We begin with an 86-residue minibinder set against its target, a RidA family protein from an unclassified Ramlibacter.

Target sequence: MSIEKIQVGNALDVNKRGTTSVPAAAANGLVYTYGITAIDPQKGGVIAGDIETQTRRVLDNLQMALQAAGSSLSQAVYTTVYLRDIRGDYAGFNKAYDDYFGSNPIPRTVVQAVIRSPDARVQIQIVALQGAGKGGQ

Starting design: MEELLKEILTPEQRKVFKENPYFKFTLRLSVEDYQKRGLSEEEVKKRGKIDAVALYHMAKDSGGKDSALTQQQKENLERWKKRLEQ

Backbone model:
């Protein structure tokens, strides 16, 4: 059994300096993403904006990473969400998040955390099903 | 496929879809994947609409211009296609 390492082909790919991670890995019919922030997928760096703007960027970045692995947000099983300021940002976070998951809710964890990038208001990681080759497993 | 994609994509998304190879090939492959899983047409449309939102945003960030797939994108799509053939 092998672990498939995923590269997206843009700034979501691991920074060669200071990290040894990959955007996603697939094994046993599941895809695991790293913790993604609202980085500009072409230029790098966390975009300016409020929690709603950053949440939408994070989810779009997650879709890119998942699709590179033959998956998508619609195949997500579980999300883990880290908010820099949960009391201030929870409502705005949910407003943006529900644009993507409101019609198909899945389990999630939402907690406050110190996020490594000081400009990031939100970081999300996802576990999702990979591809149709063995659907339902 | 073409009729189903018309139901999945908004008119604005269709304009960008026609001009962006990554959006075009990726969305078509994901829909094919869902169909091979035996998902109902309703479920395929539902998932396809979710997928199209993020693909549309990505394509708009690149200006919507038709450009060749990057080498990494080609490799990713090819691996996905191979899994569908299993």
């Amino acid at each position: 059994m092998s672990i498939e390492k995923i590269q997206v082909g843009n700034a979501l790919d691991v920074n060669k300096r200071g990290t040894t991670s990959v955007p996603a890995a697939a094994a046993n019919g599941l895809v695991y993403t790293y913790g993604i922030t609202a980085i500009d997928p072409q230029k790098g760096g966390v975009i300016a904006g409020d929690i709603e703007t950053q949440t939408r960027r994070v989810l779009d970045n997650l879709q890119m990473a998942l699709q590179a692995a033959g998956s998508s947000l619609s195949q997500a099983v579980y999300t883990t969400v880290y908010l820099r300021d949960i009391r201030g940002d929870y409502a705005g976070f949910n407003k943006a998040y529900d644009d993507y998951f409101g019609s198909n809710p899945i389990p999630r964890t939402v907690v406050q955390a110190v996020i490594r990038s000081p400009d990031a208001r939100v970081q999300i990681q996802i576990v999702a099903l990979q591809g149709a080759g063995k659907g339902g497993q | 496929m073409e009729e189903l994609l018309k139901e999945i994509l908004t008119p604005e998304q269709r304009k960008v879809f026609k001009e962006n190879p990554y959006f075009k090939f990726t969305l078509r492959l994901s829909v094919e994947d869902y169909q091979k899983r035996g998902l109902s047409e309703e479920e395929v449309k539902k998932r396809g609409k979710i997928d199209a939102v993020a693909l549309y945003h990505m394509a708009k960030d690149s200006g919507g211009k038709d450009s060749a797939l990057t080498q990494q994108q080609k490799e990713n799509l090819e691996r996905w296609k191979k899994r569908l053939e299993q």

The binder's helix 4 lay across the middle of the site, where its D51 hydrogen-bonded to target Q63 and S72. Helix 3 reached target Q67, Q75 and the loop around A132, while helix 5 met the target's N-terminal stretch and formed salt bridges with its E4. Binding was never measured, and every structure and outcome here came from computational prediction.

## Candidate 1: D33L

The substitution D33L, in helix 3, was predicted to be tolerated, ranking about level with the start, which remained the working design. The aspartate had rested against target G131 and A132 and hydrogen-bonded to the A132 backbone. A leucine side chain cannot make that bond, so it may have been dispensable, although the new pose was uncertain.

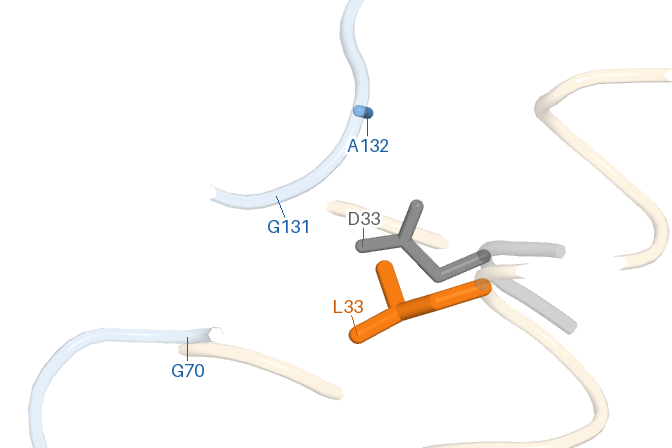
D33L beside target G70, G131 and A132, with the old side chain gray, the new one orange and target residues blue. The close-ups each come from a single predicted structure, whose polar contacts are dashed; the text follows the consensus of the predictions, so the two can differ.

## Candidate 2: L69I

L69I, in a binder loop, ranked better and became the working design. Neither leucine nor isoleucine touched the target consistently, so the benefit was presumably indirect. Elsewhere, binder D51 traded its hydrogen bond with target Q63 for one with the S74 backbone, binder H57 bonded to target Y100, and binder M58 settled against target Q63. Binder L55 and R83 lost their packing against target Q67 and Q130, respectively.

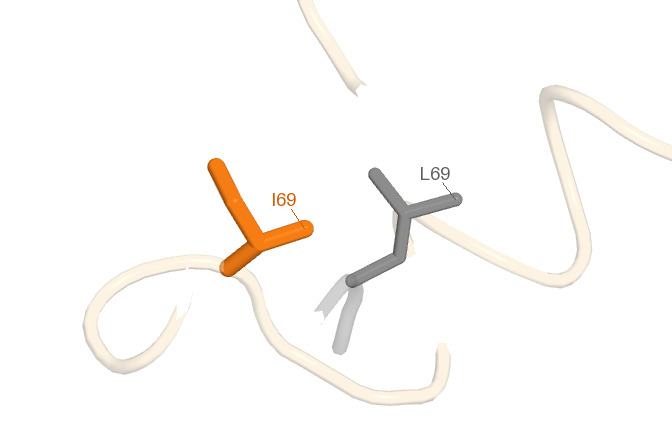
L69I, with the old binder laid onto the new pose and no target residue near enough to draw.

## Candidate 3: W80L

The predicted effect of W80L, in helix 5, was negative. The tryptophan had lain against target Q67 and G70. Glycine leaves the backbone exposed to a broad, flat ring, and a smaller side chain probably could not cover that surface. The leucine's own contacts could not be established.

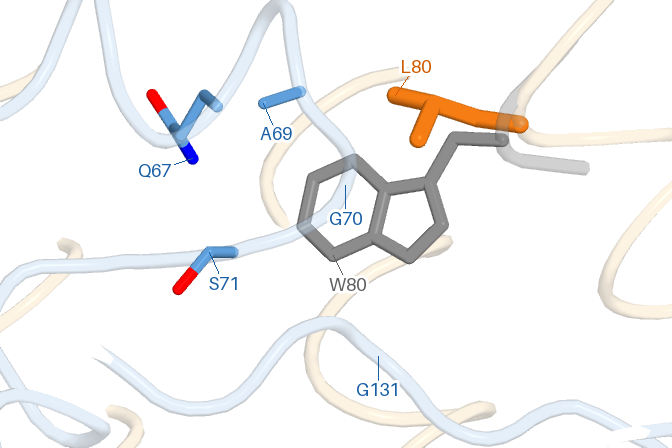
W80L near target Q67, A69, G70 and S71.

## Candidate 4: D51E

D51E, in helix 4, ranked far worse than the working design. The aspartate had hydrogen-bonded to target S72 and to both the side chain and backbone of S74. With glutamate, no dependable pose emerged. Since the charge was the same, the likely problem was reach: an extra methylene would push the carboxylate out of register with the serines.

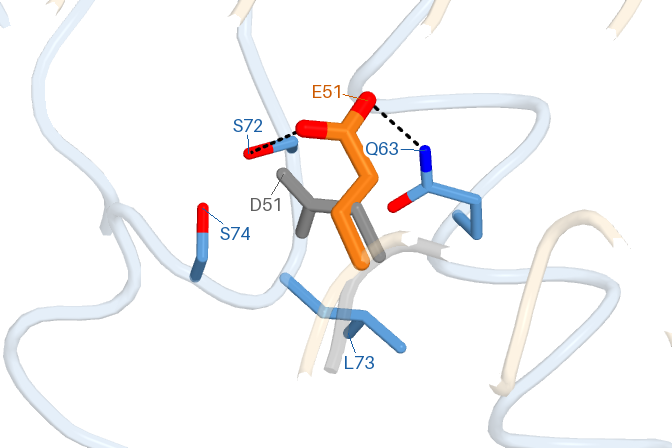
D51E with target Q63, S72, L73 and S74.

## Candidate 5: T26D

In helix 3, T26D was predicted to be severely damaging. The threonine had sat against target Q67, and the candidate could not be placed reliably. Aspartate lacks threonine's methyl group and carries a charge that is costly to shield from water, which may have suited this close contact poorly.

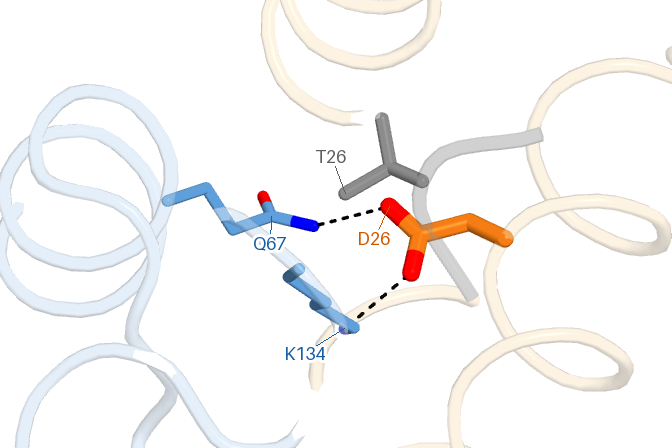
T26D alongside target Q67 and K134.

## Candidate 6: T70A

The loop substitution T70A ranked worse. In the working design, the threonine touched target G9 and hydrogen-bonded to its backbone. Alanine is smaller and has no hydroxyl, so it plausibly loosened the hold on this target loop, though the resulting complex was too uncertain to confirm it.

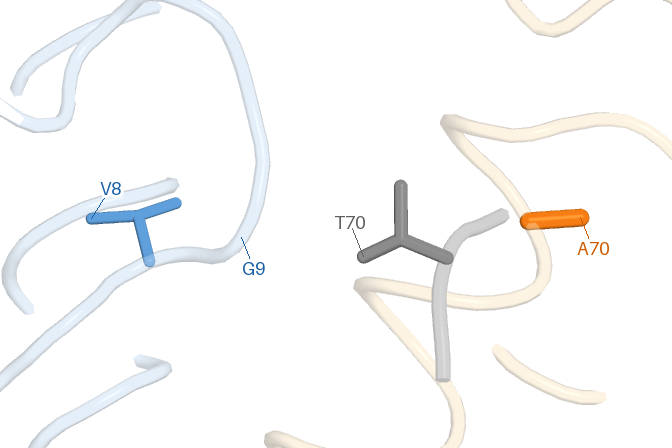
T70A near target V8 and G9, with the candidate laid onto the earlier design's pose.

## Candidate 7: R83H

R83H, in helix 5, had a strongly negative predicted effect. The arginine had formed a salt bridge with E4, on a target strand. Histidine is shorter and mostly uncharged at neutral pH, making it an unlikely replacement in that pairing. Its position against the target remained unresolved.

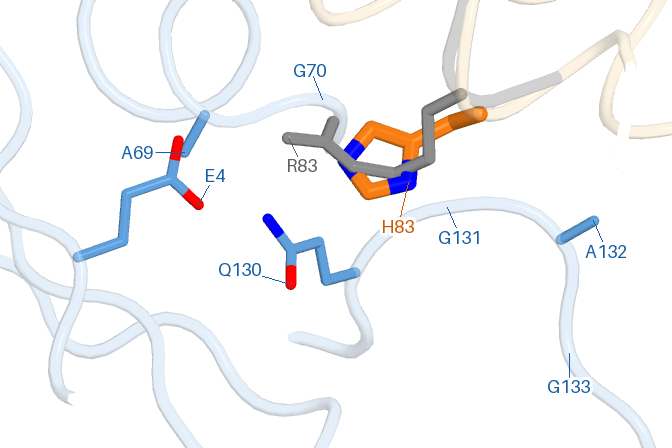
R83H among target residues including E4, A69 and Q130.

## Candidate 8: A54M

Placing A54M in helix 4 was predicted to be damaging. The alanine had fitted against D60 and Q63 on a target helix. Where helices approach this closely, there may be room for a methyl group but not for methionine's long chain. No trustworthy pose was available to check for crowding.

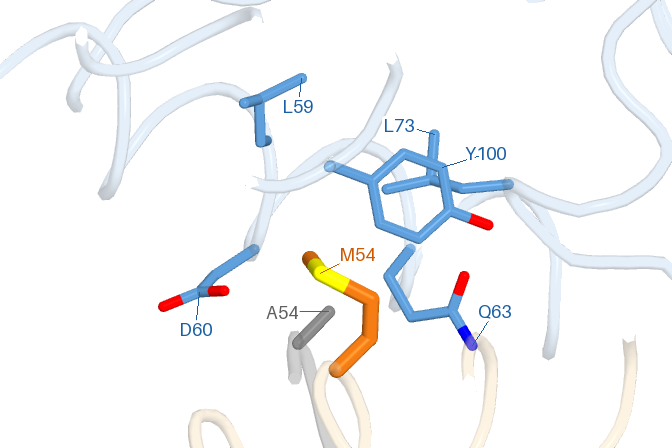
A54M facing target L59, D60, Q63, L73 and Y100.

## Candidate 9: R83I

With R83I, the design ranked far worse. Isoleucine could not reproduce the arginine's salt bridge to target E4, and the prediction did not settle on an arrangement. As with histidine, both length and positive charge had been removed, and either could have mattered.

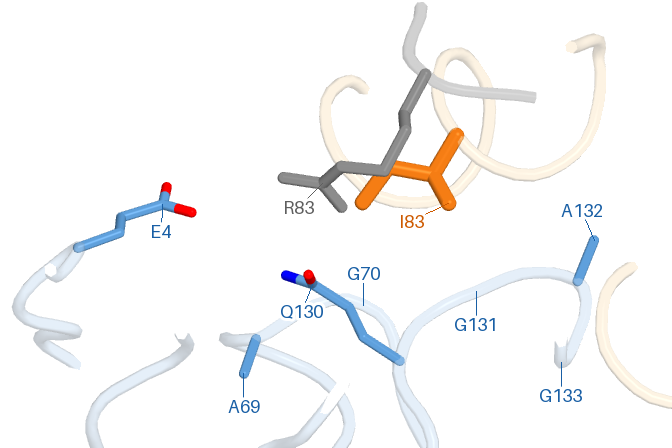
R83I near target E4, A69, G70 and Q130.

## Candidate 10: R47K

R47K, in helix 4, ranked far better and joined L69I in the working design. The arginine had simply leaned on target S74. Lysine kept that contact and added hydrogen bonds to the S74 backbone and to target Q75. Nearby, binder K46 gained a bond to the target's S103 backbone and contact with N104, while binder I50 met target L73.

The charge had not changed, so the explanation may lie in shape. Lysine's compact ammonium group perhaps fitted among these polar partners more readily than arginine's broad guanidinium, helping this part of the helix to seat.

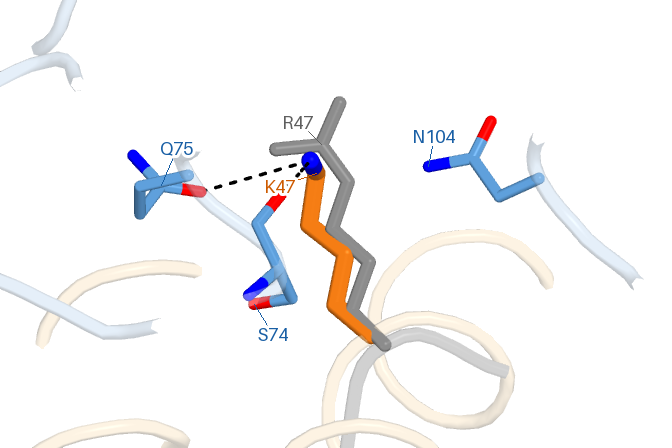
R47K beside target S74, Q75 and N104.

## Candidate 11: N76L

For N76L, in helix 5, the predicted effect was negative. The asparagine had touched target A68 and hydrogen-bonded to the Q7 backbone. Leucine kept the A68 contact and reached target Q67, but gave up the bond.

Other contacts shifted too. Binder I50, I69 and Q72 gained interactions with target Y100, Q42 and V8, respectively, while binder T26, D33 and K46 lost theirs with target Q67, G131 and S103. The added contacts apparently did not make up for those surrendered.

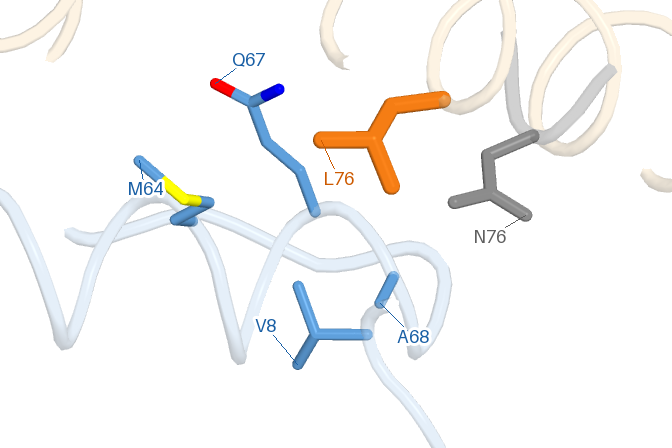
N76L with target V8, M64, Q67 and A68, the old binder laid onto the new pose.

## Candidate 12: Y22I

Y22I, in helix 3, was predicted to be highly damaging. The tyrosine had offered a hydrogen bond to target Q67. Isoleucine has neither the hydroxyl nor the ring that holds it out toward the target, which could explain the result, although the candidate's pose was unreliable.

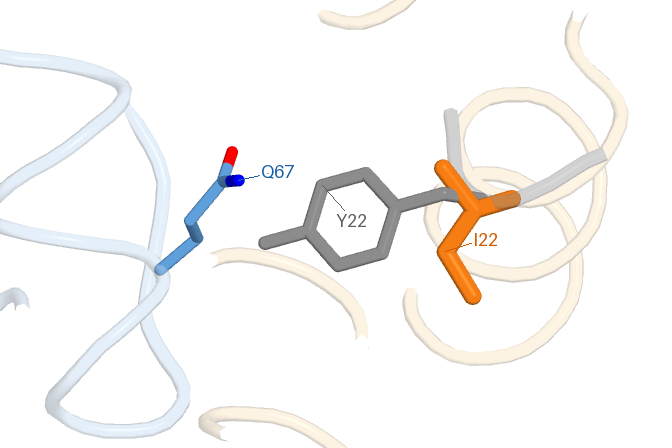
Y22I and target Q67, with the candidate laid onto the earlier design's pose.

## Candidate 13: K49R

K49R, in helix 4, was predicted to be advantageous and was carried forward with L69I and R47K. Neither the lysine nor the arginine made lasting contact with the target, and both are positively charged. The contacts did not explain this improvement.

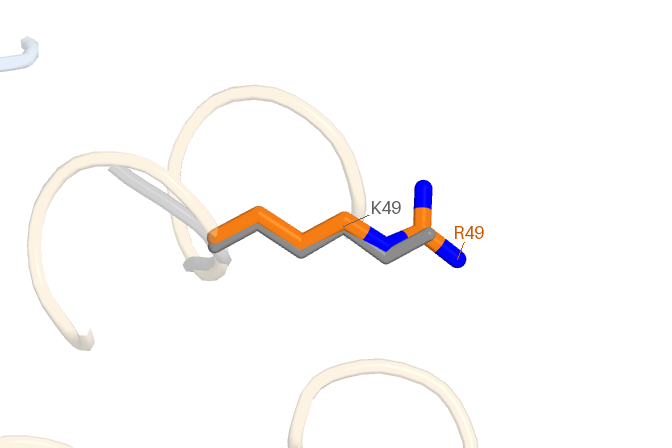
K49R, with no target residue close enough to draw.

## Candidate 14: L55S

Further along helix 4, L55S ranked far worse. The leucine had only grazed target Q63 and Q67, yet with serine the complex could not be modelled with any certainty. Such light contact hardly accounted for so large a loss. Leucine may instead have helped to support the binder's own helices.

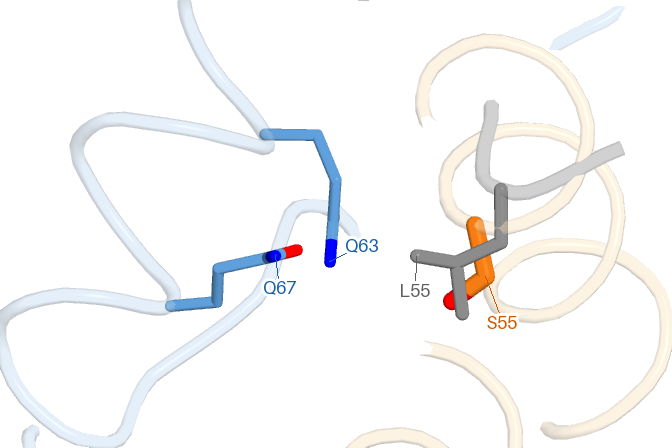
L55S near target Q63 and Q67, with the candidate laid onto the earlier design's pose.

## Candidate 15: R83V

The predicted effect of R83V was strongly negative. Short, nonpolar valine had no means of keeping the salt bridge to target E4, and its placement was unclear. Together with histidine and isoleucine, it suggested that this position needed a long, positively charged side chain.

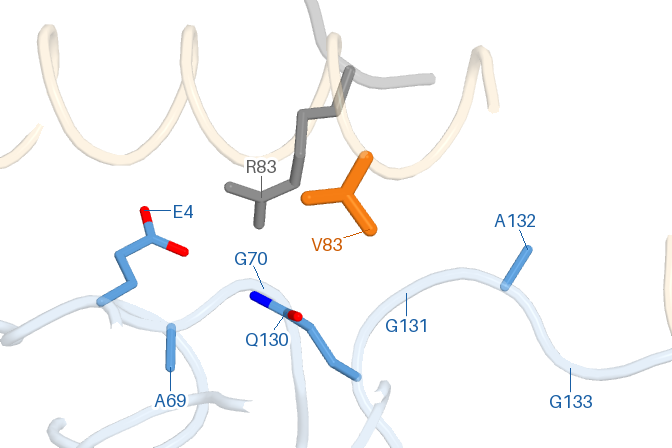
R83V with target residues including E4, A69 and Q130.

## Candidate 16: R37K

R37K, in helix 3, ranked worse. Arginine and lysine both hydrogen-bonded to target Q75, so the contacts left the decline unexplained. The same exchange had helped greatly at binder position 47, a reminder that a conservative substitution depends on its surroundings.

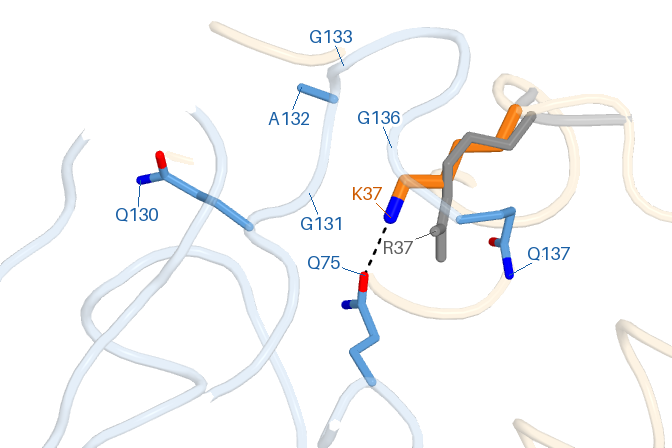
R37K near target Q75, Q130, G131 and A132.

## Candidate 17: L55I

L55I was predicted to be very damaging. Where leucine had brushed target Q63 and Q67, isoleucine pressed against Q63. Binder R79 gained a salt bridge to target E4, and binder L84 lost contact with target A132. Isoleucine retained leucine's size and hydrophobicity but branches nearer the backbone. Since serine had also fared badly, leucine's particular shape, or its stronger preference for helices, probably mattered.

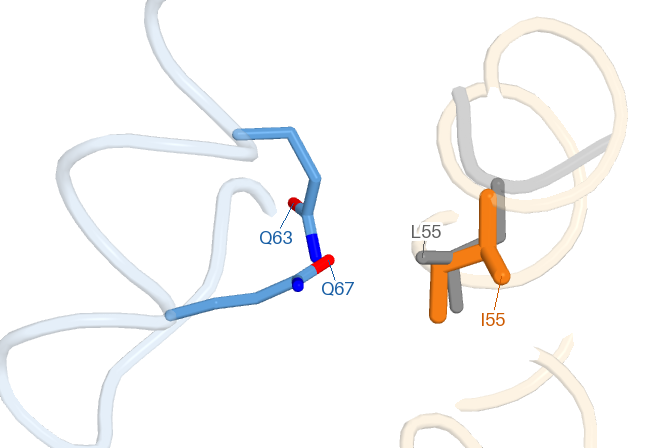
L55I beside target Q63 and Q67.

## Candidate 18: W80A

W80A ranked far worse than the working design. The tryptophan had covered target Q67 and G70, whereas alanine made no persistent contact. Binder D33, A54 and L84 also lost their packing against target G131, D60 and A132, respectively. Leucine here had been damaging too, suggesting that the large ring helped to seat the wider interface.

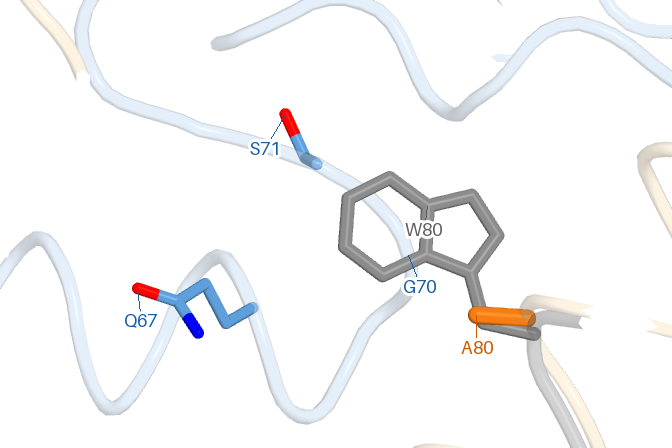
W80A with target Q67, G70 and S71.

## The resulting design

The best design overall was candidate 13, carrying R47K+K49R+L69I. It ranked far better than the start, and its interface was predicted with confidence.

Final sequence: MEELLKEILTPEQRKVFKENPYFKFTLRLSVEDYQKRGLSEEEVKKKGRIDAVALYHMAKDSGGKDSAITQQQKENLERWKKRLEQ

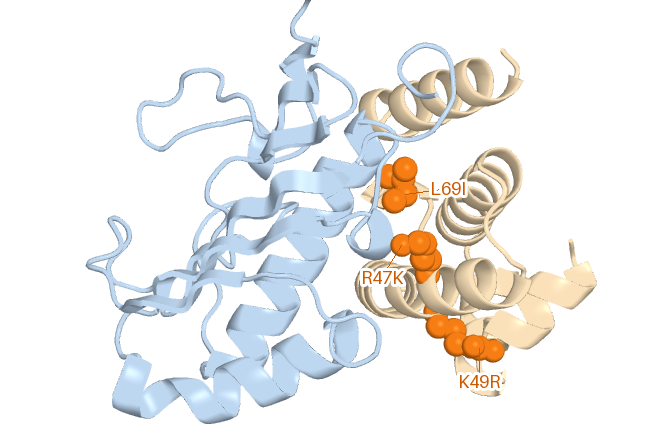
The whole final complex, with the target pale blue, the binder pale orange and the side chains that differ from the start as orange spheres.

So what did this target want from a binder? Around target S72, S74 and Q75, the predictions favored precisely sized polar groups: a short aspartate at binder position 51, lysine at 47 and arginine at 37. Around target Q67 and G70, they favored the binder's broad W80 ring, an uncharged T26 and a hydrogen-bonding Y22. Along the target's N-terminal stretch, they favored binder T70 and N76 for backbone hydrogen bonds, and the long, positive R83 opposite target E4.

Within binder helix 4, the preference was for a small alanine at 54 and specifically leucine at 55. Binder R49 and I69 helped without steady target contact, and position 33 tolerated leucine. The predictions argued against replacing the polar partners at 22, 70, 76 and 83 with nonpolar groups, shrinking the ring at 80, adding bulk at 54 or placing a negative charge at 26. Even close chemical relatives, such as glutamate at 51 and isoleucine at 55, were predicted to be very damaging.